# Designing a minibinder for a META domain-containing protein

The target is a META domain-containing protein from Dokdonia sp. Hel1_53.

Target sequence: MGPRFAGYFTITQLGDKTLMTNRPTFNIDNQLRRIQGFAGCNTYNAAFTEGGGKLEIVAPLATKKACADGMDIEQKFTEALPKVNAFTIEKNILILFDKERNVLLKAKPTDI

Starting binder: DERERRRRALRALYRILTVMKERLYAELDRAAARGDQDAMERVSRALDSAQRLHYRVERELEQ

Computed backbone of the complex, before any changes:
Amino acid sequence: MGPRFAGYFTITQLGDKTLMTNRPTFNIDNQLRRIQGFAGCNTYNAAFTEGGGKLEIVAPLATKKACADGMDIEQKFTEALPKVNAFTIEKNILILFDKERNVLLKAKPTDI
Amino acid sequence: DERERRRRALRALYRILTVMKERLYAELDRAAARGDQDAMERVSRALDSAQRLHYRVERELEQ
Repeated sequence: MGPRFAGYFTITQLGDKTLMTNRPTFNIDNQLRRIQGFAGCNTYNAAFTEGGGKLEIVAPLATKKACADGMDIEQKFTEALPKVNAFTIEKNILILFDKERNVLLKAKPTDI
Repeated sequence: DERERRRRALRALYRILTVMKERLYAELDRAAARGDQDAMERVSRALDSAQRLHYRVERELEQ
């Protein structure tokens, strides 16, 4: 039995790209099975299901403003969400995987 | 005992925050369904504040 999908994380890697700005976040409410955060420009919210390391992100919602920066990051982040199939949290690093176990993103704890 | 009273108060606050977040998620979903961007943004900010406080309360209870 691994750790639950829970905590506060900031993405440091999206696909093969290291992010230094406009970094998306995961504020994970495991009790209520909801995620919210910053997607690069807009805020987003989603539901999720998880069990045994499997994870499905469901019905994401986002605000629809335009930003001078971060729209490309937001697009890539948003495109990754439906591909999520599994997660790990080891040594406080969150990693999300697709159904073929490719790494979709990595995130470190958010200072809050 | 002061320690026990403080922990009871923290547990009560934790429960209140859970109910508040449930209501805020429901409000967020309703705002999204009607396309109300201003409401979605307001509720998202409130959720962020509630989650931060909820997290701090949880950590205090773990000590």

All structures here are computed rather than measured, as is every verdict on whether a mutation strengthens, weakens or preserves binding.

## Contacts along the two helices

The first mutant combines Y14H and Y25R in helix 1. The binder's Y14 hydrogen-bonds to the target's Q31, while Y25 hydrogen-bonds to the target's D29 and lies against its L32, R34 and N45. The result is a large predicted loss, and the starting design remains the incumbent, or best design so far. The model cannot place this mutant reliably. An arginine beside the target's R34 may be repelled, but either mutation could be responsible.

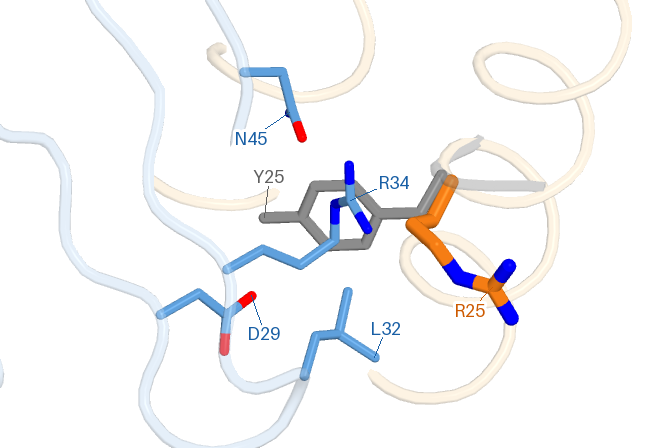
Y25R beside the target's D29, L32, R34 and N45, with the old side chain gray, the new one orange and target residues blue. Dashes in these pictures mark polar contacts in a single prediction; the description keeps to bonds found in a majority of the models.

Q37R changes a helix 2 glutamine that rests on the target's T63 and K64 and hydrogen-bonds to the K64 backbone. Computed binding goes down sharply, and the mutation is dropped. Arginine still touches K64 but loses the hydrogen bond and T63, and the binder's A32 leaves the target's L61. A long, positive side chain probably suits this lysine-bearing loop poorly.

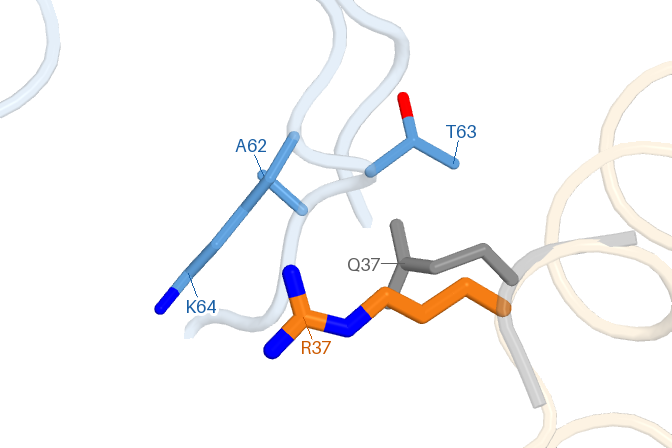
Q37R with the target's A62, T63 and K64.

Next, E22K is paired with Y55F. In helix 1, E22 touches the target's L32; in helix 2, Y55 touches the target's Y8 and I112. Predicted affinity is about the same, so the incumbent stays. Both replacements keep their partners, suggesting that these contacts need neither the glutamate's charge nor the tyrosine's hydroxyl.

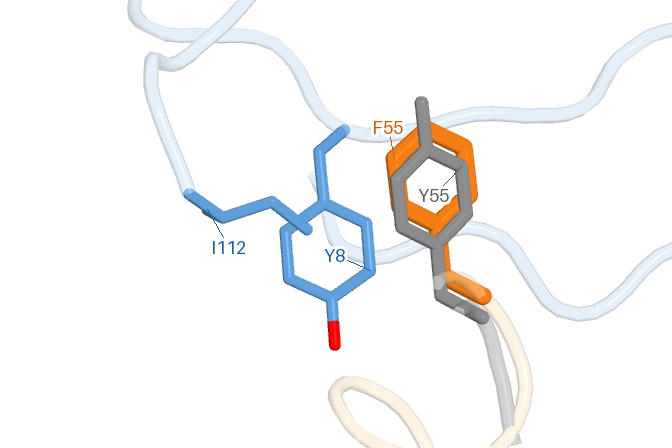
Y55F with the target's Y8 and I112.

T18F and Q37D alter a helix 1 threonine that hydrogen-bonds to the target's Q31 and the glutamine beside the target's T63 and K64. The predicted effect is neutral, and the pair is not kept. F18 trades the hydrogen bond for packing against Q31 and L32, while D37 retains T63 and the bond to the K64 backbone. Both mutations may be harmless, or their effects may cancel.

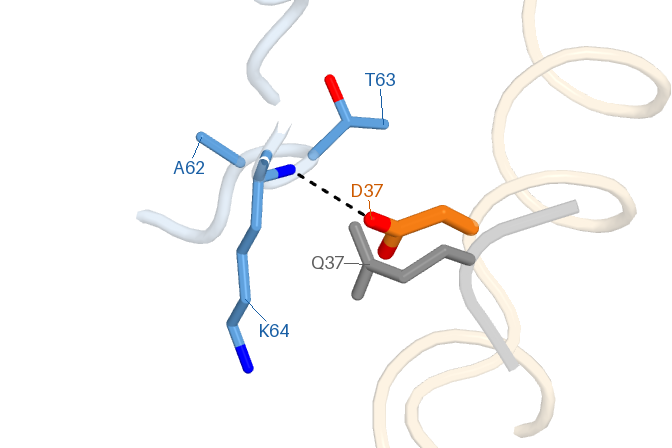
Q37D with the target's A62, T63 and K64.

E22K now appears alone, at the position touching the target's L32. Computed binding holds steady, and glutamate stays. Lysine reaches the same leucine, probably through the hydrocarbon stem that both side chains share, which would explain why reversing the charge matters so little.

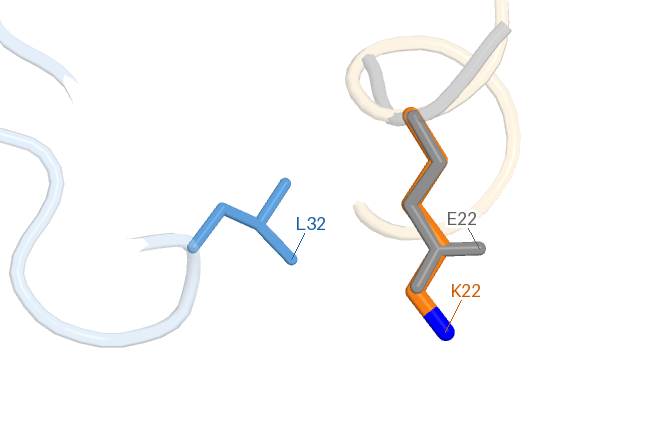
E22K next to the target's L32.

## Binder positions 51 and 22

Q51S shortens a helix 2 residue that lies against the target's Y8 and shares a backbone hydrogen bond with it. By the model, the mutant is about as likely to bind as the incumbent, which stays. Serine only grazes the target's N27 and Q36, while the binder's Y25, S44 and R52 pick up contacts and its K21 and A32 lose some. Glutamine seems to contribute little that cannot be made up elsewhere.

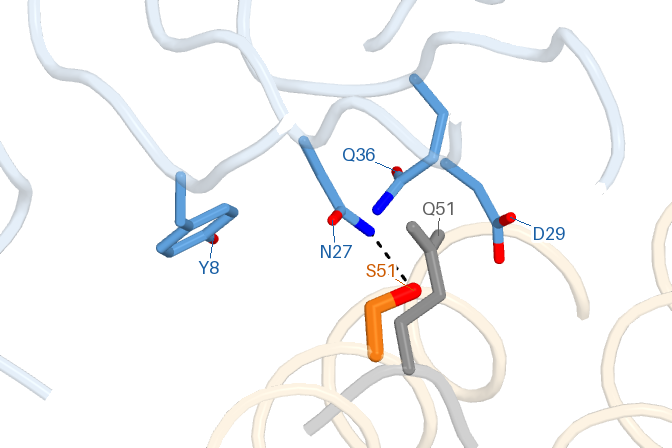
Q51S among the target's Y8, N27, D29 and Q36.

E22Y puts an aromatic ring where glutamate meets the target's L32. There is no appreciable predicted change, and the mutation is set aside. Tyrosine touches the same leucine and finds no further partner. With acidic, basic and aromatic residues scarcely distinguishable, this looks like a permissive edge of the interface.

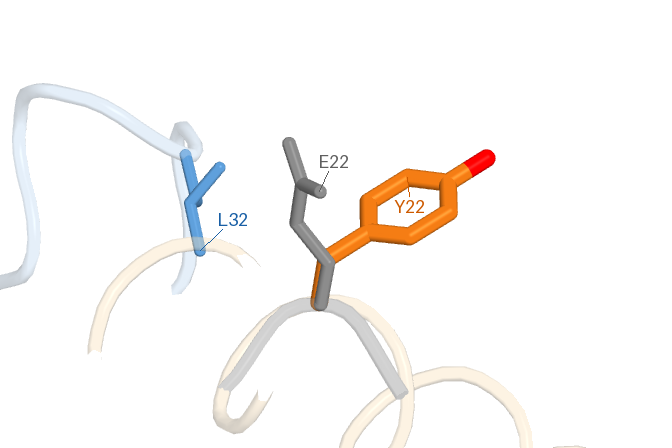
E22Y next to the target's L32.

Q51L replaces the glutamine that contacts the target's Y8 with a branched, nonpolar residue. This brings a predicted gain, and the mutant becomes the incumbent. Leucine leaves Y8 and settles against the target's D29. Helix 1 gains contacts too: K21 hydrogen-bonds to the target's Q31, T18 presses against Q31, and Y25 against D29. Leucine may help seat both helices around this stretch of the target, and it costs less to shield from water than an amide does.

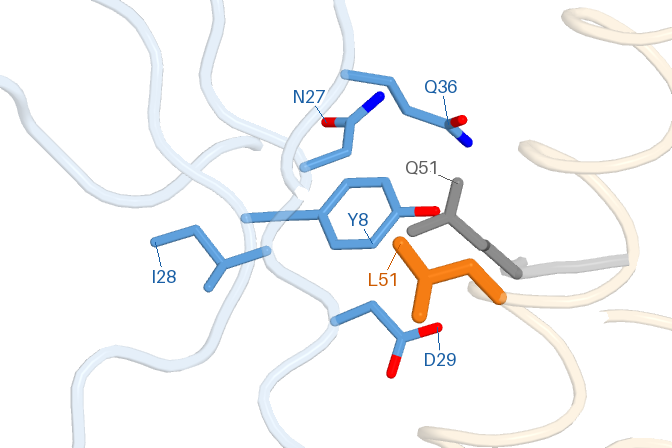
Q51L among the target's Y8, N27, I28, D29 and Q36.

## The C-terminus and the target's strands

Q63A, made on the L51 incumbent, changes the binder's C-terminal residue, which has no persistent contact with the target. Predicted affinity is essentially unchanged, and Q63 is retained. Alanine makes no lasting contact either, as expected for a position outside the interface.

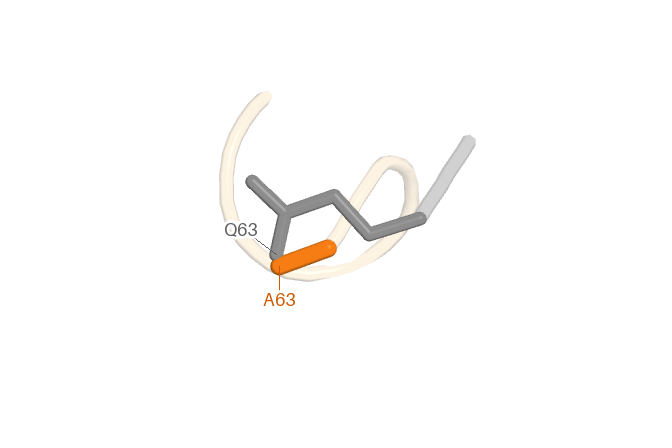
Q63A, with no target residue close enough to be drawn.

Y25D removes the helix 1 ring that lies across the target's D29, L32 and R34 and hydrogen-bonds to D29. The predicted effect is strongly negative, so tyrosine stays. Aspartate still touches L32 and even forms a salt bridge with R34, but it loses D29, and the binder's T18 loses the target's Q31. An exposed ion pair apparently cannot replace the ring and its hydroxyl. The new negative charge may also be unwelcome near the target's D29.

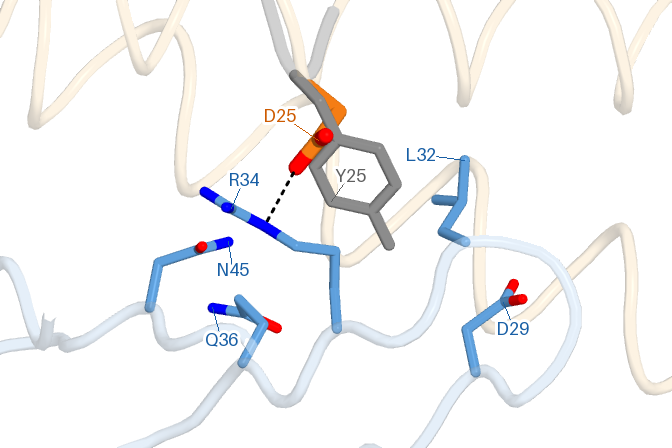
Y25D among the target's D29, L32, R34, Q36 and N45.

L51M exchanges the leucine resting on the target's D29 for a more flexible nonpolar residue. Computed binding stays level, and leucine is kept. Methionine contacts the target's Y8 and N27 and restores the backbone hydrogen bond with Y8, while the binder's K21 loses its bond to Q31. Since the two residues perform alike with different partners, nonpolar bulk may matter more here than any particular contact.

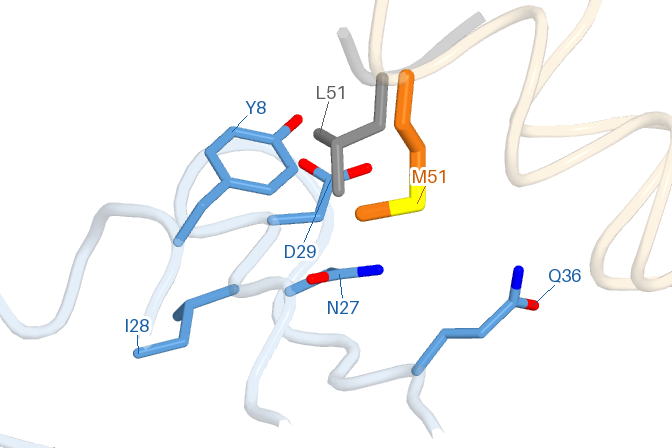
L51M among the target's Y8, N27, I28, D29 and Q36.

A32Q enlarges a helix 1 alanine that touches the target's L61. The mutant is less likely to bind, by the model, and is discarded. Glutamine keeps L61 and adds a hydrogen bond to the target's N45, and the binder's E41 and S44 gain polar contacts. However, T18 loses the target's Q31, and Y25 loses its hydrogen bond to the target's D29. The larger side chain may shift the helix, sacrificing more valuable contacts farther along it.

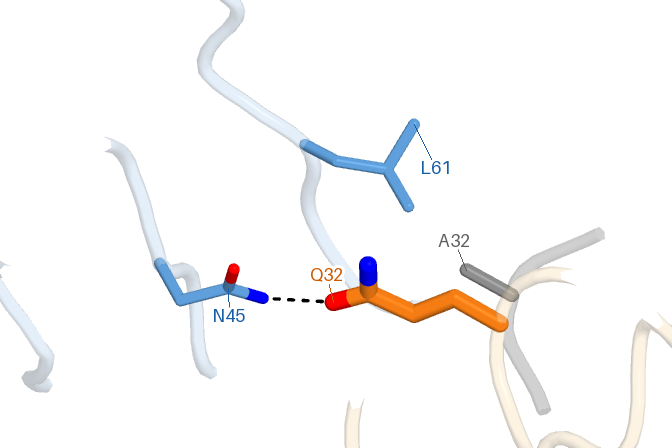
A32Q with the target's N45 and L61.

## The two ends of helix 2

R56M alters a binder arginine that only brushes the target's I112. The model sees no real gain or loss, so R56 remains. Methionine makes no sustained contact with the target. A hydrophobic residue presumably offers little when it is too far out to be buried.

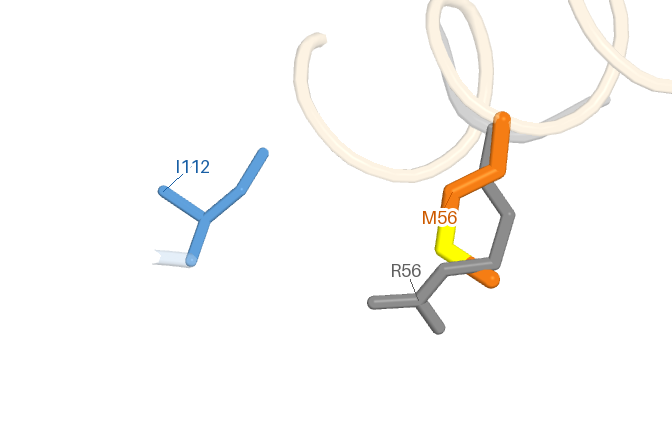
R56M near the target's I112.

Q37D returns, now alone and on the L51 incumbent, where glutamine still touches the target's T63 and K64 and bonds to the K64 backbone. Predicted affinity is higher, and this mutant takes over as incumbent. Aspartate keeps T63 and the backbone bond. The binder's E41 gains a hydrogen bond to the target's T43, and Y55 moves from I112 to G7, bonding to its backbone.

A negative charge plausibly complements the target's K64 and K65, although D37 forms no salt bridge; this would also fit the predicted loss with arginine. The earlier neutral result included T18F and lacked L51, and either difference could have masked the benefit.

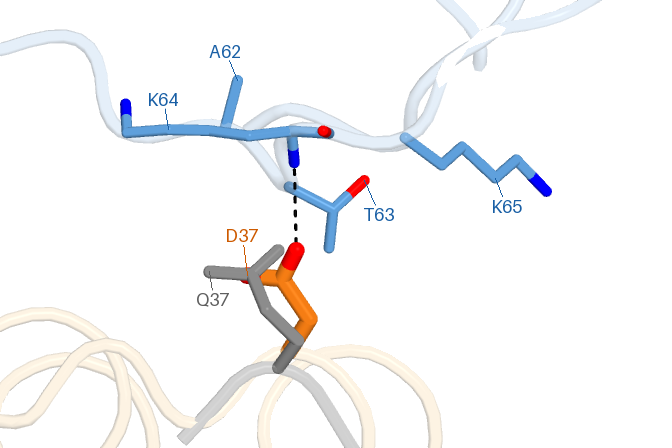
Q37D with the target's A62, T63, K64 and K65.

## Around the target's D29 and Q31

Y14D replaces a helix 1 tyrosine that, in the incumbent carrying D37 and L51, leans on the target's Q31. Computed binding goes down, and the mutant is not adopted. Aspartate has no stable partner on the target. The binder's K21 also loses its packing against the target's D29, and E41 and D48 lose hydrogen bonds to T43 and Y8. Removing the ring may loosen the fit more than new contacts by L51 and Y55 can repair.

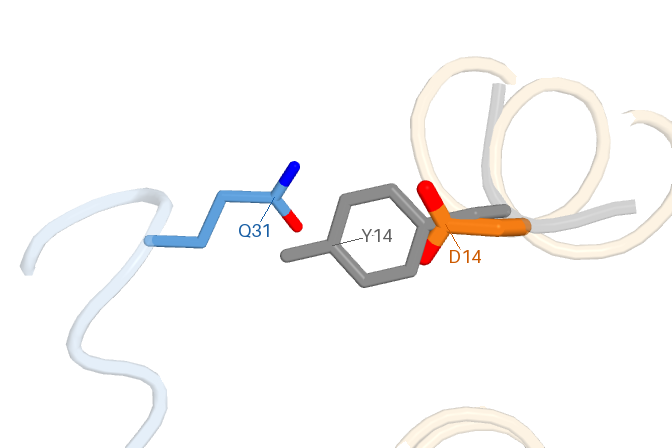
Y14D near the target's Q31.

The following mutant combines Y14D with K21R. Besides removing the ring next to the target's Q31, it changes a helix 1 lysine that forms a salt bridge with the target's D29, hydrogen-bonds to Q31 and touches L32. The predicted effect is positive, and both mutations enter the incumbent. D14 makes only glancing contact with Q31, while R21 keeps the salt bridge, the hydrogen bond and L32.

Because Y14D alone gives a predicted loss on the same background, the improvement points to K21R. Arginine's broad guanidinium group may engage D29 and Q31 together better than lysine's amine does. K21R is not tested with Y14, so whether it depends on D14 is unknown.

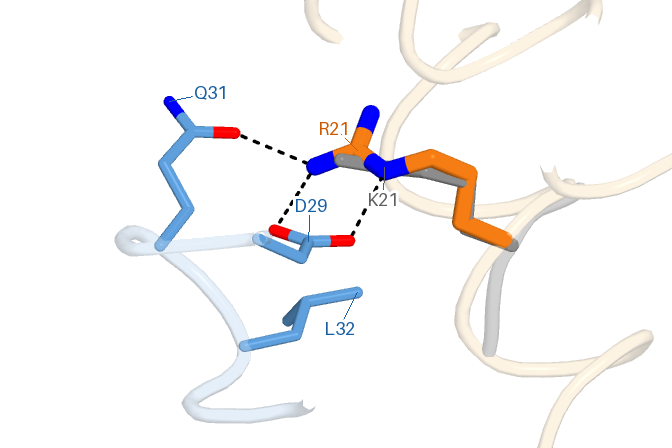
K21R with the target's D29, Q31 and L32.

L51S and E58Q both fall in helix 2, where L51 now touches the target's Y8 and D29, and E58 forms a salt bridge with the target's R4. Predicted affinity is much lower, and neither is kept. Serine hydrogen-bonds to the target's N27, but Q58 has no lasting partner, and the binder's T18 and Y25 lose their bonds to Q31 and D29. Giving up nonpolar bulk fits the earlier results at position 51, yet the lost salt bridge may matter too, and the two effects cannot be separated.

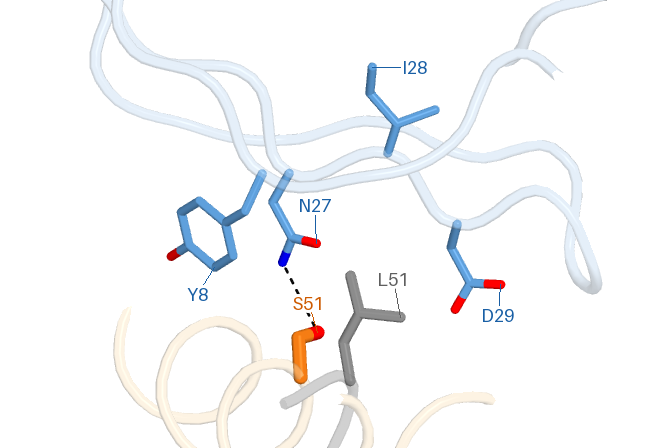
L51S among the target's Y8, N27, I28 and D29.

R21M and L28P both fall in helix 1. R21 engages the target's D29, Q31 and L32, and L28 rests against its N45. The mutant is far less likely to bind, by the model, and the incumbent stands. No dependable bound structure emerges. Methionine cannot form a salt bridge, and proline, lacking a backbone NH, tends to disrupt helices. Either could account for the result.

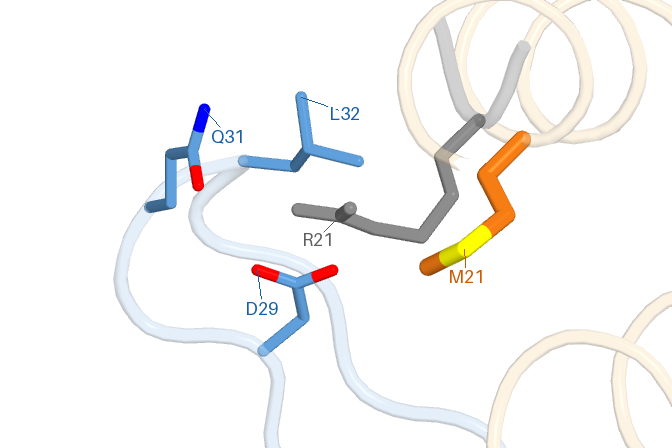
R21M with the target's D29, Q31 and L32.

## What the target wants from a binder

The best design overall carries Y14D, K21R, Q37D and Q51L. Its predicted affinity is much higher than that of the starting design, and its interface is modelled with confidence.

Final binder: DERERRRRALRALDRILTVMRERLYAELDRAAARGDDDAMERVSRALDSALRLHYRVERELEQ

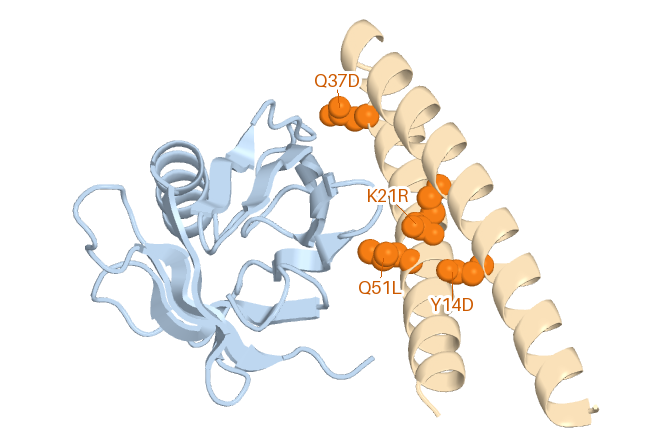
The whole final complex, with the target pale blue, the binder pale orange and side chains that differ from the start as orange spheres.

The predictions favor a binder built around the target's D29, Q31, L32 and R34. In helix 1, that means tyrosine at position 25, to cover this surface and hydrogen-bond to D29, and arginine at 21, to bridge D29 and Q31. The binder's T18 adds a bond to Q31, and its own D29 pairs with the target's R34. Position 32 does better with alanine than glutamine against the target's L61. Aspartate at 14 is favored only in company with R21.

In helix 2, the model prefers aspartate at 37, beside the target's T63 and K64, and leucine or methionine at 51, near its Y8 and D29. An aromatic ring at 55 covers the target's Y8 and I112, and the salt bridge from E58 to the target's R4 is prudent to keep, though never tested alone. Binder positions 22, 56 and 63 tolerate the replacements tried.

The predictions argue against a charged replacement for Y25, a positive residue at 37 and extra bulk at 32. Proline within helix 1 and an uncharged residue at 21 are also suspect, although they are only tested together. A new hydrogen bond or salt bridge is no guarantee of a predicted gain, especially when it comes at the expense of contacts with the target's D29 and Q31.